# Designing a minibinder against the tail terminator

The binder covers a mixed surface on its target, the tail terminator: a short helix with charged and hydrophobic side chains, a loop rich in proline and asparagine, and neighboring strands that present an arginine.

Target sequence: MARPRLELQKILKDIVPNVYFQPPNNLQMAYPCIIYARDNMDVSYADNGPYRHAIRYEVTVIDQNPDSALVDQVALLPLASHNRFFTADNLNHDVFTLYF

Starting design, a 94-residue minibinder with three helices: SELTLEDLQEEYKRIMNNFYSNMKLLMQDKKKGKVKGDKPHNWAYKKIQKKKKKSGSSGPMSDEDFEELLKEIIEDFMQDLMELMMVLFKLLSQ

Modelled complex:
């Protein structure tokens, strides 16, 4: 069952004010933030039954704080799992897979 | 928490800005013959780079790459607009 992305947007904004969905190259982002994008998962419509698919998102927490509370809060979201961590430009990136 | 009209207005602005910015970038890359998508959050170019890597293709943007990127930008725009319209309809029917 796919839920509206805007509900996910609002859930993420309850965690941190700066939430960016698939931001373009020229957007100046503020940190800490969450960015997210639709993953390569196929989306299909249900025929005559209940929806069987959730949309997979890649959700990244970007924070200067290595002990970021935002990471813990995203980890607690239903159907969220931590995928990987990396640093770039002195910012910590914690990448999750989230089904919504 | 429930979606508000302010939430929908913010999303409308994002959709329009994203479409404009992505189209501008695509037209610049076509003119220069470069694909600029190495930033971790540039999803459209990330998708194309994955396909190029799998096929072994490299070099300046082909007409096929341009058409594929254009299709992805338009489909994303249309999907975002459809979702916004559905949420607006739900909000107004309460």
């Amino acid at each position: 069952m796919a839920r509206p992305r805007l509900e996910l947007q609002k859930i993420l904004k309850d965690i941190v004010p700066n939430v960016y969905f698939q931001p373009p190259n020229n957007l100046q982002m503020a940190y800490p933030c969450i960015i997210y994008a639709r993953d390569n998962m196929d989306v299909s419509y249900a025929d005559n039954g209940p929806y069987r698919h959730a949309i997979r998102y890649e959700v990244t927490v970007i924070d200067q704080n290595p002990d970021s509370a935002l990471v813990d809060q995203v980890a607690l979201l239903p159907l969220a799992s931590h995928n990987r961590f990396f640093t770039a430009d002195n910012l910590n990136h914690d990448v999750f897979t989230l089904y919504f | 928490s429930e979606l508000t009209l302010e939430d929908l207005q913010e999303e409308y602005k994002r959709i329009m800005n994203n479409f404009y910015s992505n189209m501008k970038l695509l037209m610049q890359d076509k003119k220069k013959g470069k694909v600029k998508g190495d930033k971790p959050h540039n999803w459209a170019y990330k998708k194309i780079q994955k396909k190029k890597k799998k096929s072994g293709s490299s070099g300046p943007m082909s007409d096929e790459d341009f058409e594929e990127l254009l299709k992805e930008i338009i489909e994303d725009f249309m999907q975002d607009l459809m979702e916004l319209m559905m949420v607006l309809f739900k909000l107004l029917s309460q």

All structures and effects on binding described here are computed predictions, not measurements. Residues belong to the binder unless marked as the target's, and each mutant is made from, and compared with, the best design so far.

1. What does N18T + K39H + K50N + D76G do? Result: The calculation is essentially indifferent, so the starting design stays. T18 loses a hydrogen bond to the backbone of target Q22, and H39 rests against target N25 instead of bonding to its backbone. G76 gives up a hydrogen bond to target Q22 and a salt bridge to target R38, while position 50 remains off the interface. These polar contacts appear dispensable here.

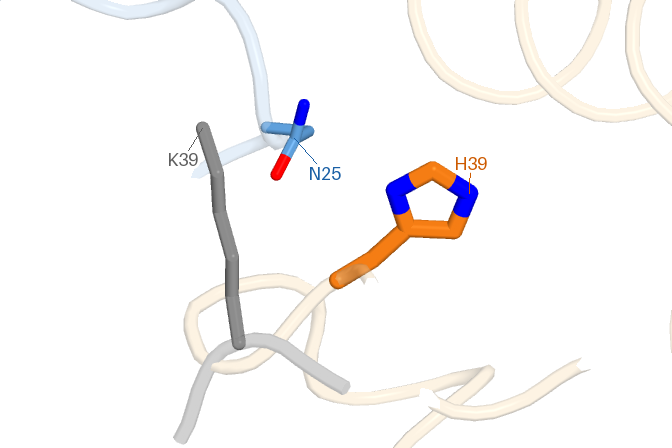
K39H is shown beside target N25, with the old side chain gray, the new one orange and the target blue. Here and below, any dashes link polar atoms that lie close in one sampled model; the text goes by what most predictions agree on, which may be fewer bonds.

2. How does K39E + V87A fare? Result: It is neither favored nor disfavored, and is not kept. E39 trades the bond to the backbone of target N25 for one to that of target N26, and the smaller A87 no longer reaches target L6. A positive charge at 39 seems unnecessary.

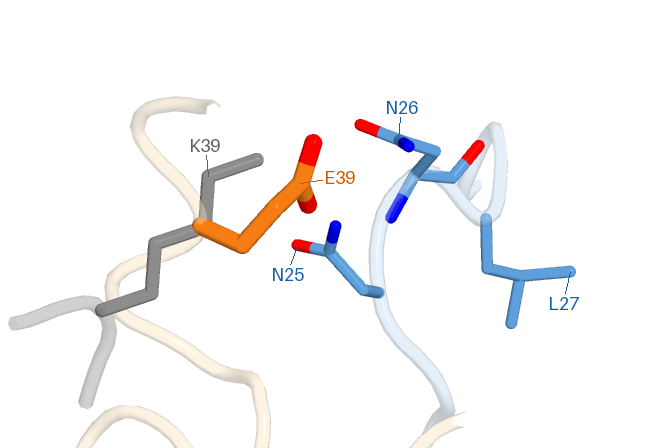
K39E is shown with target N25, N26 and L27.

3. What about L8K + N18R, both in the first helix? Result: The calculation strongly disfavors it. L8 only grazed target L6, while N18 bonded to the backbone of target Q22. The mutant cannot be placed reliably on the target, so its contacts are unknown. A long arginine may crowd the target's loop, but the lysine could also be responsible.

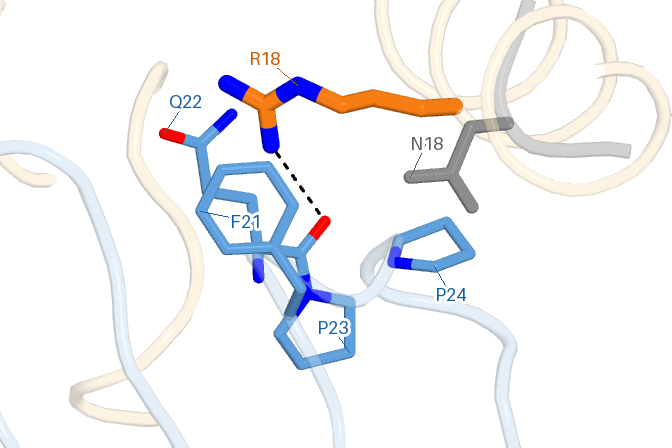
N18R is shown with target F21, Q22, P23 and P24.

4. What follows from L25M + D80E? Result: The prediction hardly moves, and the starting design stays. Packing at position 25 shifts from target N25 to target N26. E80 keeps its charge yet loses the salt bridge to target R38, and D76 and Q79 let go of that arginine too. The contacts do not explain why this costs so little.

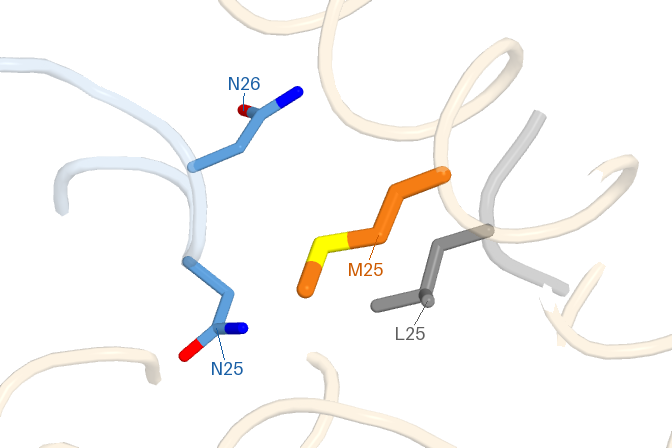
L25M is shown with target N25 and N26.

5. Where does L3Y + K46H + E83L + L84I lead? Result: This mutant is heavily disfavored by the calculation. L3 lay against target L6 and K10, L84 brushed target L6, and K46 and E83 formed salt bridges with target E58 and R38, respectively. No dependable arrangement emerges afterward. Removing those charges may contribute, though no substitution is tested alone.

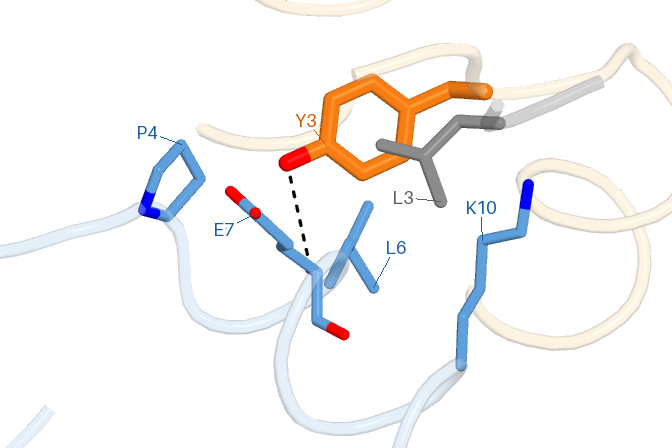
L3Y is shown with target P4, L6, E7 and K10.

6. What should we expect of D7Q + E10H + E11D + Q79P? Result: It is disfavored by a wide margin. D7 and E11 paired with target K10 and R5, Q79 leaned on target R38, and E10 had no lasting contact. The new interface is uncertain. Plausibly, the altered acids pair less well and proline distorts the third helix.

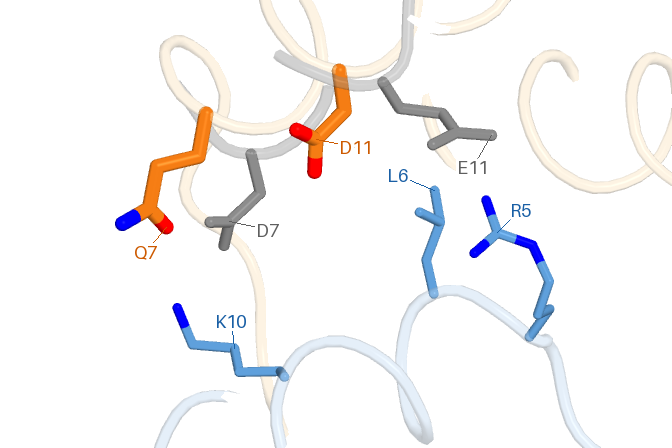
E11D and D7Q are shown on superimposed designs with target R5, L6 and K10.

7. How does N42Q + Q79D compare? Result: The calculation disfavors it. N42, in the loop after the first helix, sat against target N25, and Q79 against target R38. An aspartate might be expected to pair with that arginine, but no trustworthy model of the complex emerges to support the idea.

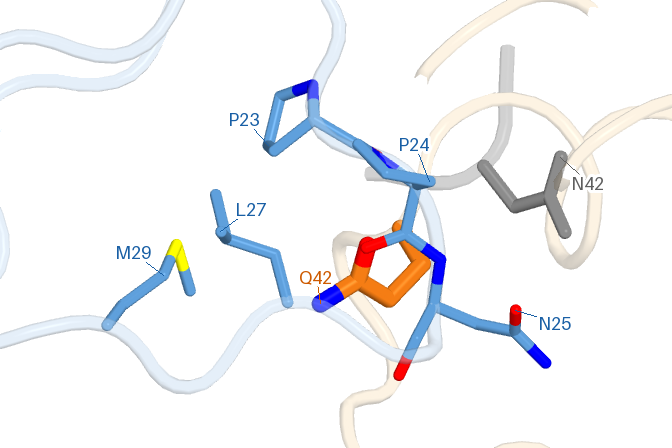
N42Q is shown with target P23, P24, N25, L27 and M29.

8. What happens with E11F + R14E + N18L + K46M? Result: The combination is strongly disfavored. R14E could relieve repulsion from target R5, but R14 also lay against target F21 and bonded to its backbone. The hydrophobic replacements cannot reproduce the salt bridges to target R5 and E58 or the hydrogen bond to target Q22. How this mutant would sit is unresolved.

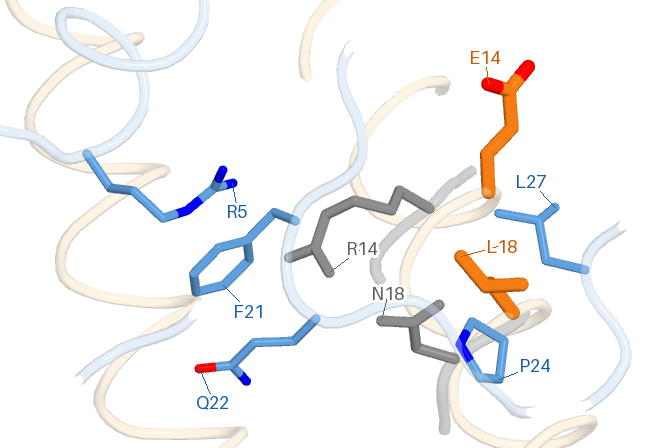
R14E and N18L are shown on superimposed designs with target R5, F21, Q22, P24 and L27.

9. And E83Q + L84A, in the third helix? Result: The calculation has no real preference, so neither substitution is kept. Q83 exchanges the salt bridge with target R38 for a bond to the backbone of target R5, and A84 loses a marginal touch on target L6. Q79 now hydrogen-bonds to target R38, which may compensate.

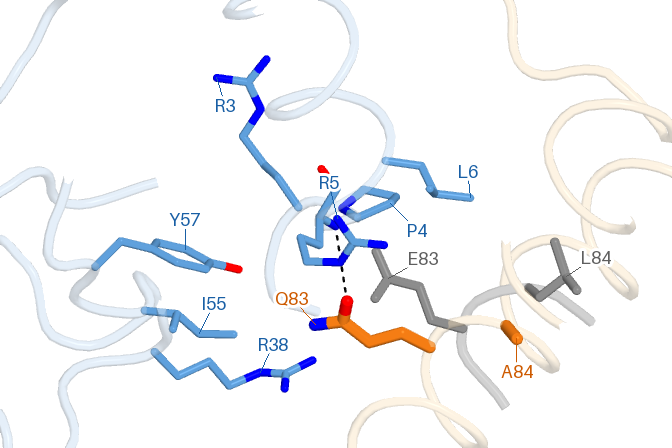
E83Q and L84A are shown with nearby target residues, including R5, L6 and R38.

10. What does K39N + E83D do? Result: It is favored by the calculation and becomes the best design so far. Where K39 bonded to the backbone of target N25, N39 bonds to the backbones of target P24 and L27 and holds target N25 through its own backbone. The backbones of K36 and D38 also engage target N25, while D83 preserves the salt bridge to target R38. A short amide, able to donate and accept hydrogen bonds, may suit this loop better than lysine, histidine or glutamate, although E83D could share the credit.

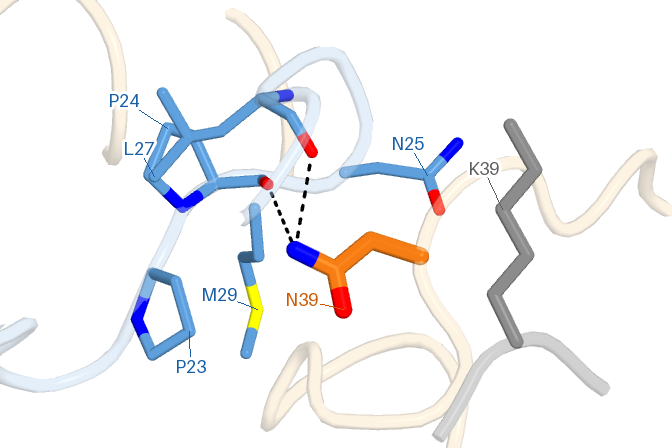
K39N is shown on superimposed designs with target P23, P24, N25, L27 and M29.

11. How does K36P + D76S fare? Result: The calculation favors it, and both substitutions carry forward. P36 loses its backbone bond to target N25, as does D38. S76 retains the hydrogen bond to target Q22 but not the salt bridge to target R38. Meanwhile N18 and N22 settle against target P24, and R14 bonds to the backbone of target F21, so a better-seated first helix may outweigh the losses.

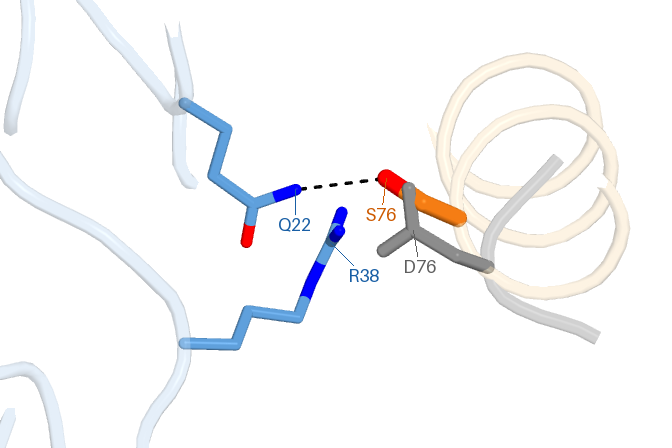
D76S is shown with target Q22 and R38.

12. What about N22H + N42G? Result: This pair is strongly disfavored. H22 stays against target P24 and adds a bond to the backbone of target Q22. G42 reaches target N25 only through its backbone, where N42 offered packing and a side-chain hydrogen bond, and N39 also loses a bond to that residue. Flexible glycine may loosen the binder's loop.

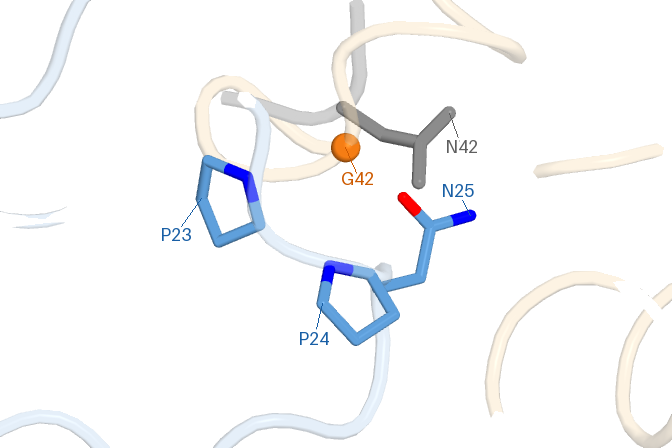
N42G is shown with target P23, P24 and N25.

13. What follows from Y45K + D80W? Result: The calculation disfavors it heavily. Y45 only skimmed target N25, whereas D80 formed a salt bridge with target R38, and the mutant finds no convincing placement. Since mutant 4 lost that bridge at little cost, tryptophan's bulk or the new lysine seems a likelier cause.

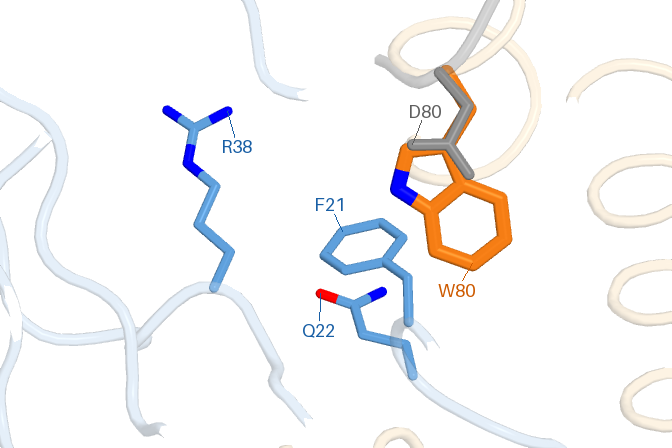
D80W is shown with target F21, Q22 and R38.

14. Where does Y45P + K46R lead? Result: It is sharply disfavored by the calculation. P45 makes no lasting contact, and the salt bridge from position 46 switches from target E58 to target D39. W43 and S76 lose hydrogen bonds to target Q22, suggesting that proline may disturb the second helix and its surroundings.

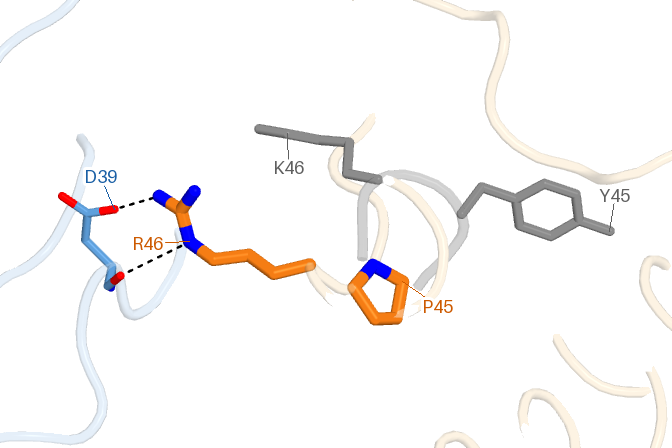
K46R and Y45P are shown on superimposed designs with target D39.

15. What happens with W43S + S76D? Result: The mutant is disfavored by a large margin. W43 covered target Q22 and bonded to its backbone, but S43 does neither, and D76 scarcely reaches the glutamine that S76 held. N42 also releases target N25. Because earlier designs accommodated D76, losing tryptophan is the likelier main cause, though it is not isolated.

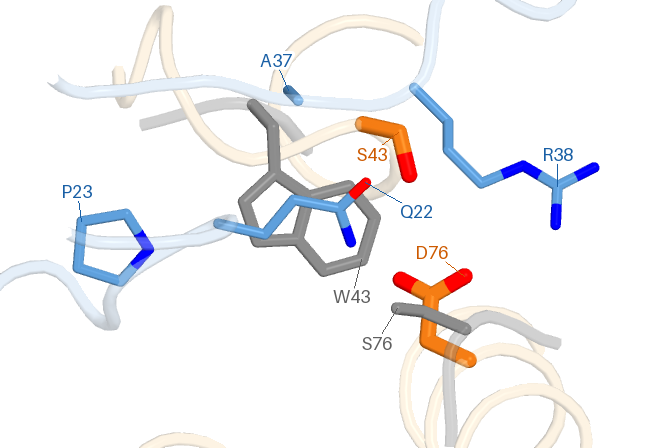
W43S and S76D are shown with target Q22, P23, A37 and R38.

16. How does L3F + G37N + H41E + Y45N compare? Result: Favored by the calculation, it becomes the best design so far. F3 keeps leucine's contacts with target L6 and K10 and extends to target E7. E41 lies against target M29 and I35, as histidine did, while also reaching target I62 and hydrogen-bonding to target H93. N37 just grazes target N25, and N45 loses tyrosine's faint contact there. The broader contacts at 3 and 41 may explain the gain, but the substitutions are only tested together.

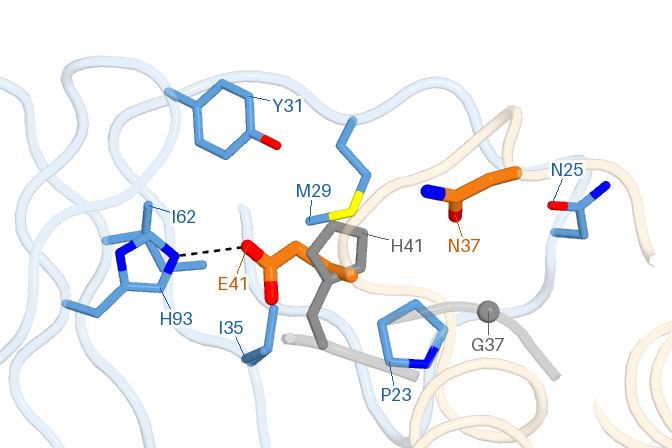
H41E and G37N are shown with nearby target residues, including N25, M29, I35, I62 and H93.

Mutant 16 is the best overall and is strongly favored by the calculation over the start, with a confidently predicted interface. It carries L3F + K36P + G37N + K39N + H41E + Y45N + D76S + E83D.

Final design: SEFTLEDLQEEYKRIMNNFYSNMKLLMQDKKKGKVPNDNPENWANKKIQKKKKKSGSSGPMSDEDFEELLKEIIESFMQDLMDLMMVLFKLLSQ

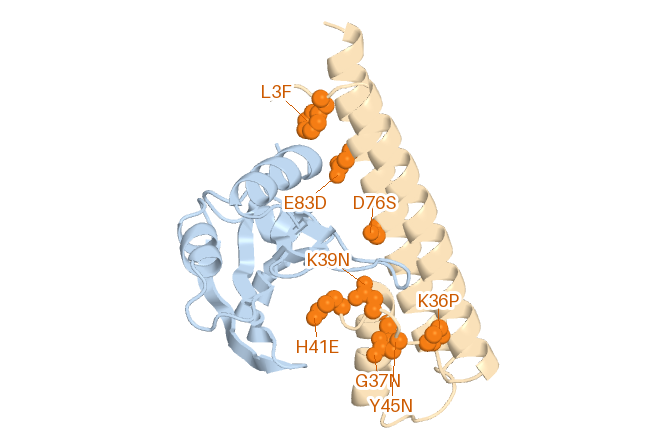
The final complex is shown with the target pale blue, the binder pale orange and the side chains that differ from the start as orange spheres.

What, then, does this target want from a binder? Along the target's loop, from Q22 to N26, the predictions favor compact polar side chains: asparagines at binder positions 18, 39 and 42, with a serine at 76 and a large aromatic at 43 meeting target Q22. Against the target's helix, they favor phenylalanine at 3 and an acid at 11 facing target R5. On the strands, the preferred design places glutamate at 41 beside target H93 and aspartates at 80 and 83 around target R38, although individual salt bridges to that arginine appear expendable.

The predictions disfavor mutants that put proline into helices at 45 or 79, add bulk at 18 or 80, replace N42 or W43, or remove several interface charges together. Proline at loop position 36 is accommodated. Since every mutant combines substitutions, these preferences for single positions remain inferences.